Design review of a nanobody against a putative ABC transport system ATP-binding protein

The target is a putative ABC transport system ATP-binding protein from Actinomycetes.

Target sequence: MEFACELLGVRKTYGDRPVLTDFDLRIRKGEFVVLTGASGTGKSTVLNLIGLLDAPDSGQVRILGEQAPRPRTRAANLQRRYRLGYLFQNFALIDNESVAHNLRVALTYAERGTPKRERIAQALARVGMPGAGDRRVFSLSGGEQQRVAVARLLLKPCDIVLADEPTGSLDAENREVILDLLGKLNESGKTIIVATHDDAVAERCSRVEVLCTRRPTGRNQKQ

Starting nanobody, numbered sequentially along the chain: QVQLVESGGGPVEAGGSLRLSCAASGRTEDIRRMAWFRQAPGKEREFLSVLYRKNGATSIADSVKGRFTMSRDPAKITVYLQMNGLKPEDTAVYYCAAATRRSDGPFWEPGGYDDWGQGTQVTVSS

All structures here are computer models, and every effect on binding is a prediction drawn from those models, not a measurement.

Round 1 makes the replacement Y52R in the binder's CDR2, and with it in place the binder is predicted to underperform the starting design. An aromatic ring gives way to a flexible, positively charged side chain. Neither design settles into a reliable position on the target, so no contact can explain the loss. The starting design remains the current lead.

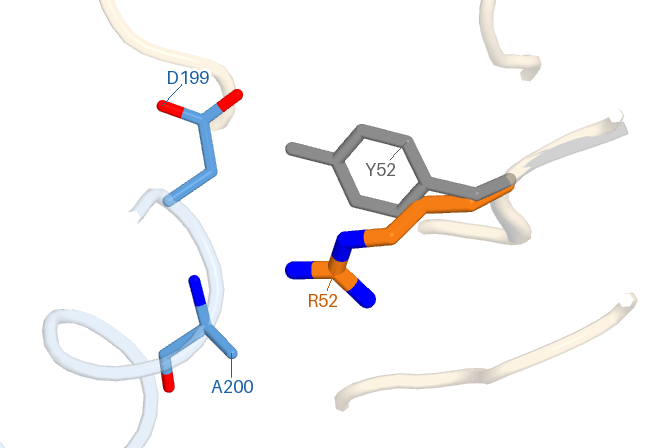
Y52R near target D199 and A200, with the old binder laid onto the new pose, the old side chain in gray, the new one in orange and target residues in blue. Dashes in these pictures mark polar contacts in a single prediction; some don't hold up in repeat predictions, and the text doesn't count them.

In round 2, R32K and R33K together lower predicted binding. Both CDR1 positions stay positive but lose the broad guanidinium group, which can hydrogen bond in more directions than lysine's amine. The placement is still uncertain and the effects cannot be separated. Both arginines stay.

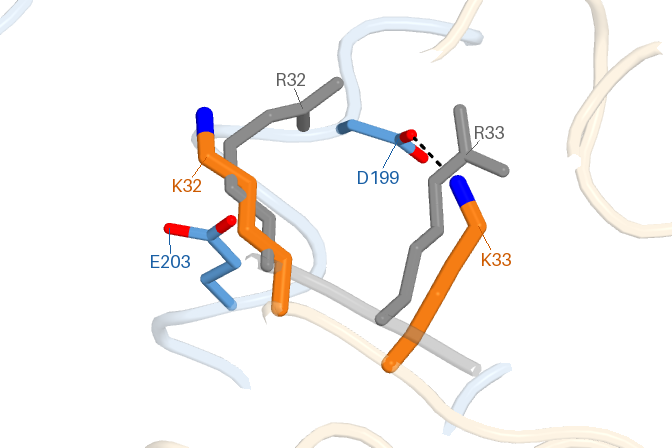
R32K and R33K, shown with target D199 and E203.

Round 3 pairs R32E in CDR1 with R102N in CDR3, which unfavorably shifts modelled binding. One positive charge is reversed and another removed, but without a dependable model of the complex, neither can be singled out as the cause. The pair is dropped.

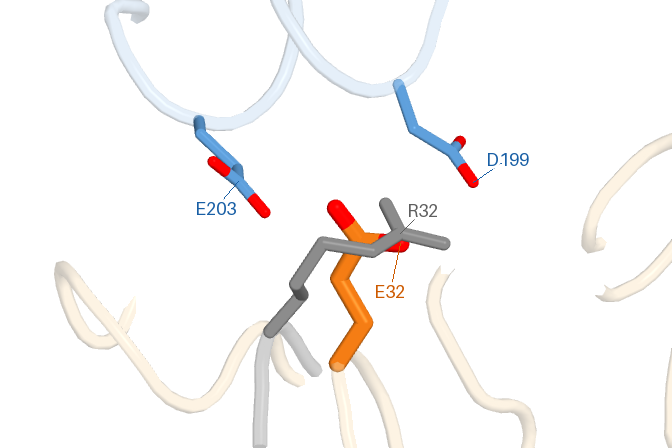
R32E, shown with target D199 and E203.

With S59L in place in round 4, the binder is predicted to underperform the current lead. A small hydroxyl side chain in CDR2 becomes a larger hydrophobic one, and how the binder docks remains unresolved.

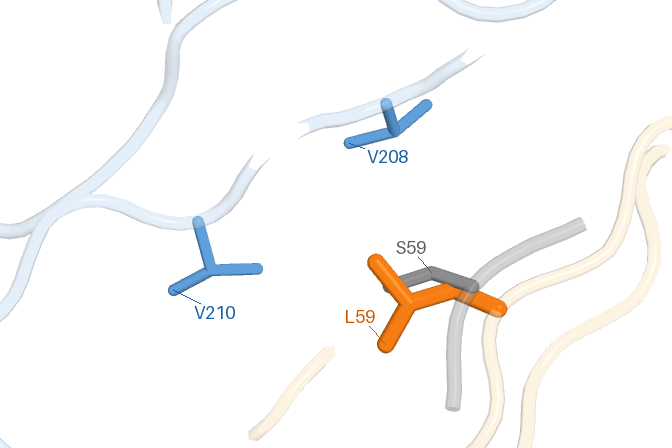
S59L, shown with target V208 and V210.

In round 5, S59I lowers expected binding too. Isoleucine branches closer to the backbone than leucine, but this shape also yields no trustworthy contacts to interpret.

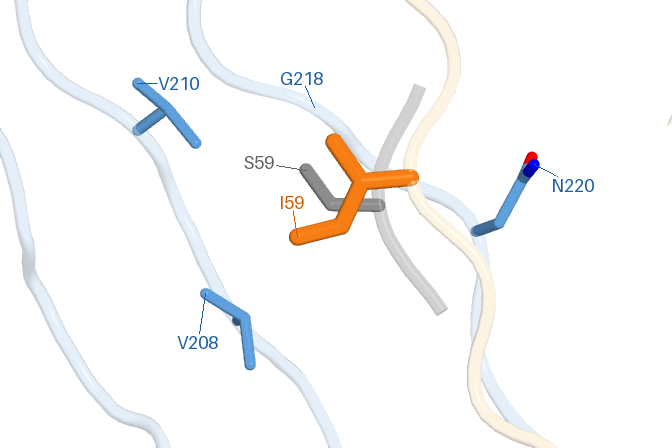
S59I, shown with target V208, V210, G218 and N220.

Round 6 places S59W in the current lead and unfavorably shifts predicted binding. The large indole ring leaves the placement as uncertain as before. None of these hydrophobic replacements helps the starting design, and S59 is kept.

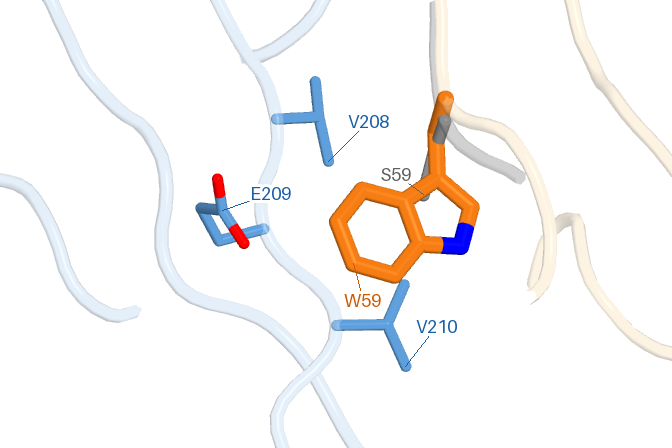
S59W, shown with target V208, E209 and V210.

With F107I in place in round 7, the binder is predicted to outperform the current lead by a wide margin. The complex now has a well-defined arrangement, in which I107 of CDR3 rests against the target's strand residues T36 and V210. A compact, branched side chain plausibly fits these small residues better than a rigid phenyl ring, though there are no reliable phenylalanine contacts for comparison. This design becomes the current lead.

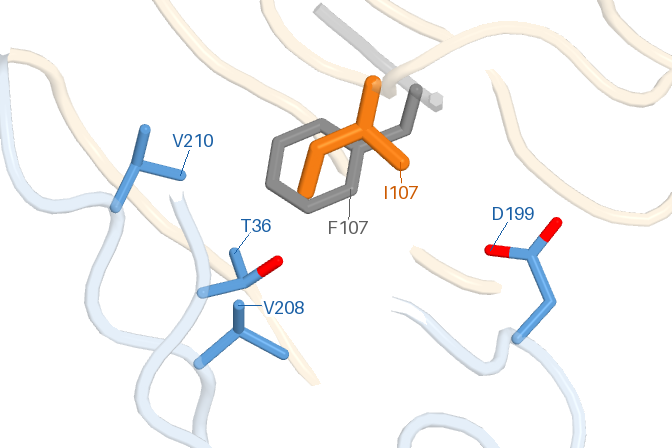
F107I, shown with target T36, D199, V208 and V210.

In round 8, R32N sharply lowers predicted binding. The binder's R32 lies against D199 and E203 on a target helix and forms salt bridges with both, whereas asparagine only hydrogen bonds to E203. Elsewhere, the binder's K54 leaves E203 and moves away from the like-charged R204, and its W108 picks up target T213. The short, polar side chain seems to cover too little of the helix, so R32 stays.

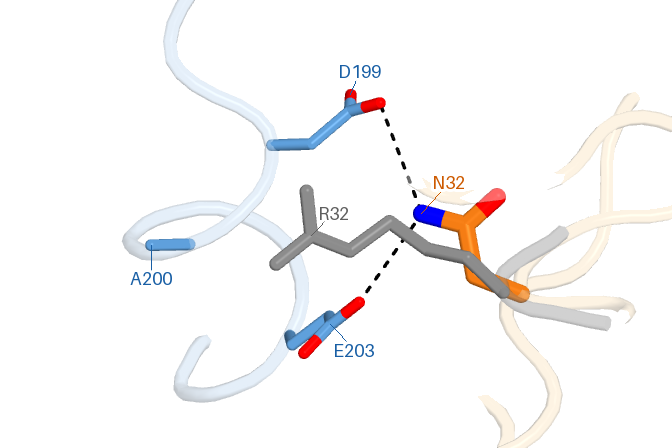
R32N, shown with target D199, A200 and E203.

Round 9 tries R33K alone, and it shifts modelled binding very unfavorably. Lysine keeps the salt bridge to target D199 and even adds close contact with it, so the local change does not explain the drop. Next door, however, the binder's R32 loses its bridge to D199 and its packing against D199 and E203. The binder's R102 moves against D199 and A200 and pairs with target E176. The likely cost is this rearrangement around the helix, which preserving the charge does not prevent. R33 is retained.

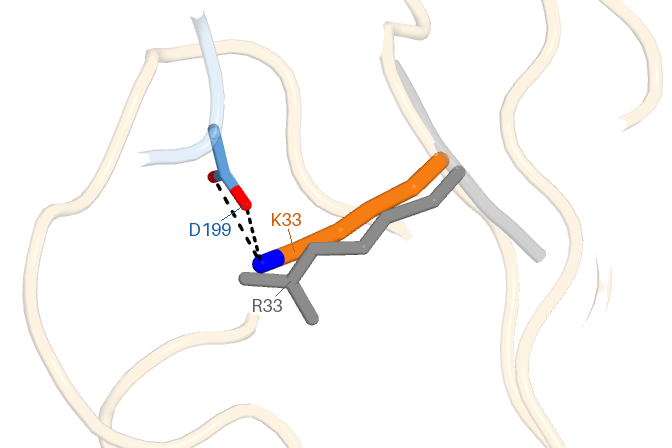
R33K, shown with target D199.

With N55K and S59D in place in round 10, the binder is predicted to roughly match the current lead. In CDR2, N55 touches target E203 and hydrogen bonds to the backbone of A202, E203 and C205, where the helix runs into a loop. Lysine gives this up and lies against R204. At position 59, serine contacts target V208 and bonds to its backbone, while aspartate spans V208, E209 and V210 and bonds to the backbone of V210.

The aspartate also sits near the like-charged E209, and the binder's K65 loses its salt bridge to E209 and ends up close to target R214. The binder's F47 and A57 gain contact with T213 and R207, respectively. Gains and losses may be cancelling, and neither replacement is carried forward.

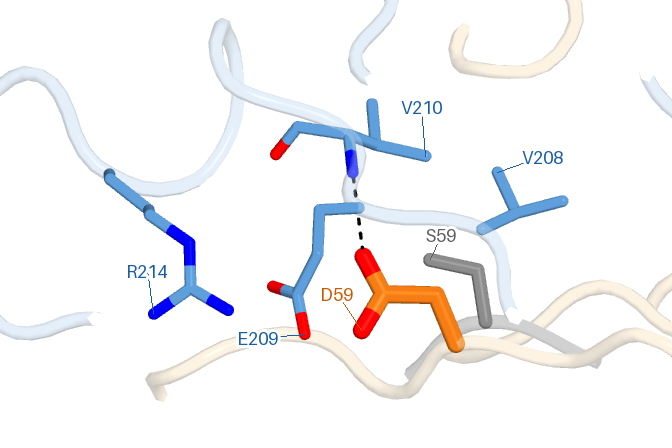
S59D, shown with target V208, E209, V210 and R214.

In round 11, D104K and W108Y, both in CDR3, raise predicted binding. Position 104 has no persistent target contact as either aspartate or lysine. At 108, tyrosine keeps tryptophan's contacts with target T36, G37, A38 and V210 and adds hydrogen bonds to the backbone of G37 and A38. A ring tipped with a hydroxyl suits a loop whose small residues leave the backbone accessible. That is the more visible explanation, but the charge reversal at 104 could also contribute, and neither is tested alone. Both enter the current lead.

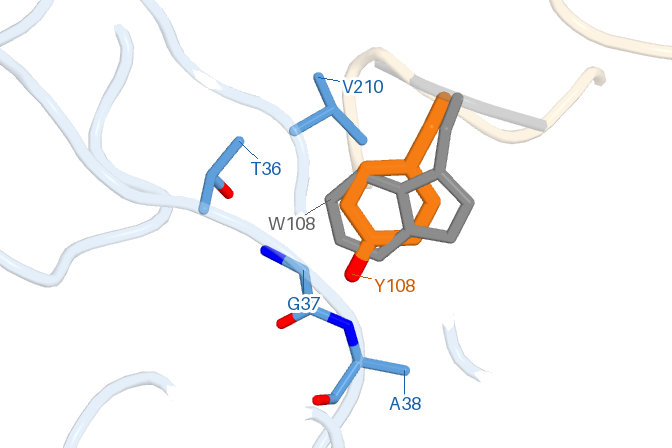
W108Y, shown with target T36, G37, A38 and V210.

Round 12 places A57V in the current lead and favorably shifts predicted binding. This CDR2 alanine only grazes target A202, C205, S206 and R207. Valine sits firmly against C205, S206, R207 and V208, where the loop enters a strand. Its extra methyl groups probably fill space that alanine leaves open, enough to outweigh a lost backbone hydrogen bond between the binder's T58 and target V208. V57 is carried forward.

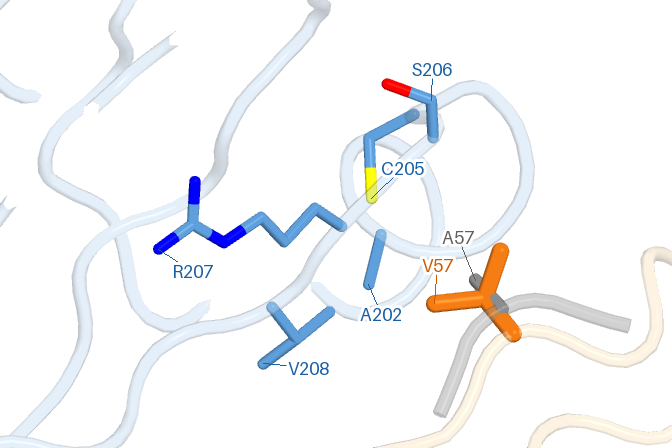
A57V, shown with target A202, C205, S206, R207 and V208.

With S59Y in place in round 13, the binder is expected to about match the current lead. Tyrosine extends serine's contact from target V208 to E209 and V210, and the backbone hydrogen bond moves from V208 to V210. In exchange, the binder's framework residues F47 and K65 lose their contact with V210 and salt bridge with E209, respectively, and its Y108 loses a hydrogen bond to target H197. The larger residue appears to gain contact at its neighbors' expense, so serine stays.

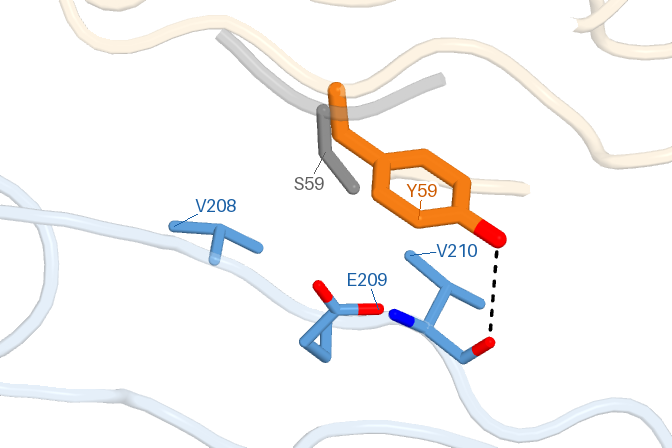
S59Y, shown with target V208, E209 and V210.

In round 14, R32L keeps predicted binding about steady. In the current lead, R32 lies against target D199 and E203 but forms a salt bridge only with E203. Leucine loses the bridge and keeps the packing against both. Set beside the large drop with asparagine, this suggests that covering the helix matters more than charge here, although the two were tried in different leads. With no gain on offer, R32 is kept.

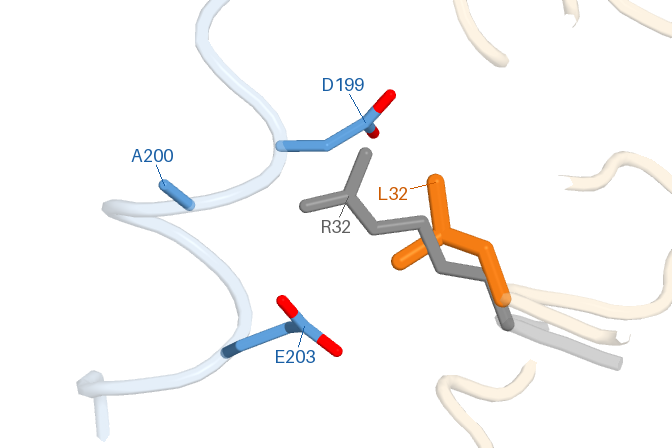
R32L, shown with target D199, A200 and E203.

Round 15 puts N55V into the current lead, with a strongly unfavorable shift in modelled binding. Valine still touches target E203, but its side chain cannot reproduce asparagine's hydrogen bonds to the backbone of A202, E203 and C205. The binder's K54 also loses E203, and its Y108 loses contact with T36 and the bond to H197. Lysine gave up the same backbone bonds in round 10 without a net penalty, albeit alongside S59D, so their loss may not be the whole cause. A branched, nonpolar group may be especially ill suited to this polar helix end. N55 stays.

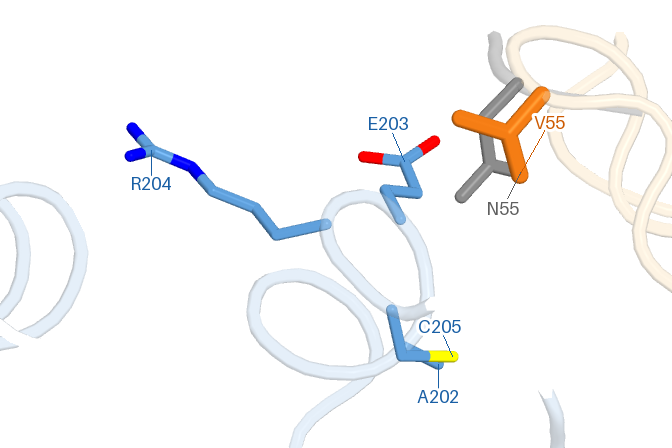
N55V, shown with target A202, E203, R204 and C205.

With K54Y in place in round 16, the binder is predicted to underperform the current lead. The CDR2 lysine lies along target E203, which tyrosine hardly reaches. A flexible, positive side chain probably suits this acidic helix surface better than a stiff ring, even without a salt bridge. K54 is retained.

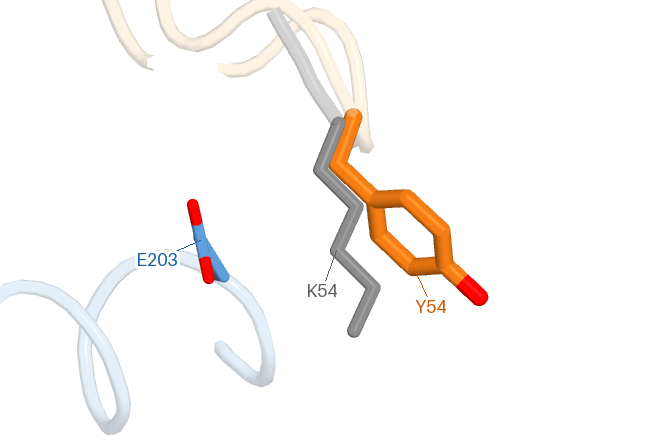
K54Y, shown with target E203.

The best design overall is the lead from round 12, carrying A57V, D104K, F107I and W108Y. It is predicted to bind far better than the starting design, and its interface is modelled with confidence.

Final sequence: QVQLVESGGGPVEAGGSLRLSCAASGRTEDIRRMAWFRQAPGKEREFLSVLYRKNGVTSIADSVKGRFTMSRDPAKITVYLQMNGLKPEDTAVYYCAAATRRSKGPIYEPGGYDDWGQGTQVTVSS

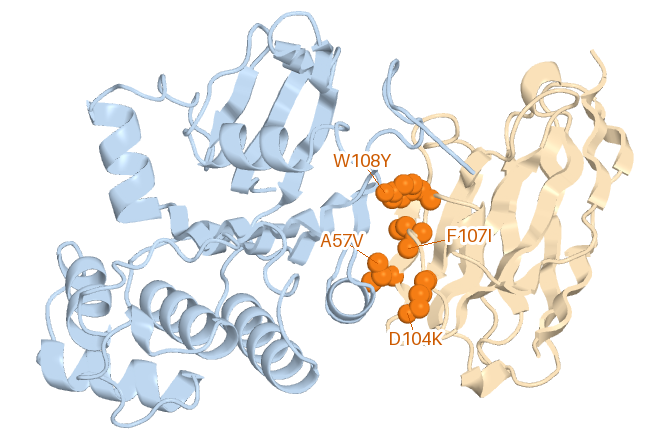
The whole final complex, with the target in pale blue, the binder in pale orange and the side chains that differ from the start as orange spheres.

On the target's strands and adjoining loops, the predictions favor compact hydrophobic side chains: binder I107 against T36 and V210, the largest step forward, and V57 against C205 through V208. They also favor Y108, which bonds to H197 and the backbone of G37 and A38, though its benefit is not separated from that of K104. A small S59 bonds to the backbone of V208 and leaves room for binder F47 to meet V210 and K65 to pair with E209.

On the acidic helix, the predictions favor binder R33 pairing with target D199, and arginine or leucine at 32 covering D199 and E203. Y52 hydrogen bonds to D199 and lies against A202 and E203, K54 runs along E203, and N55 bonds to the backbone at the helix end. They disfavor phenylalanine at 107, asparagine at 32, lysine at 33, valine at 55 and tyrosine at 54. Arginine at 52 and leucine, isoleucine or tryptophan at 59 also fare worse, though only in designs whose placement is uncertain. Throughout, the models favor a replacement that adds contact while keeping most of its neighbors' contacts intact.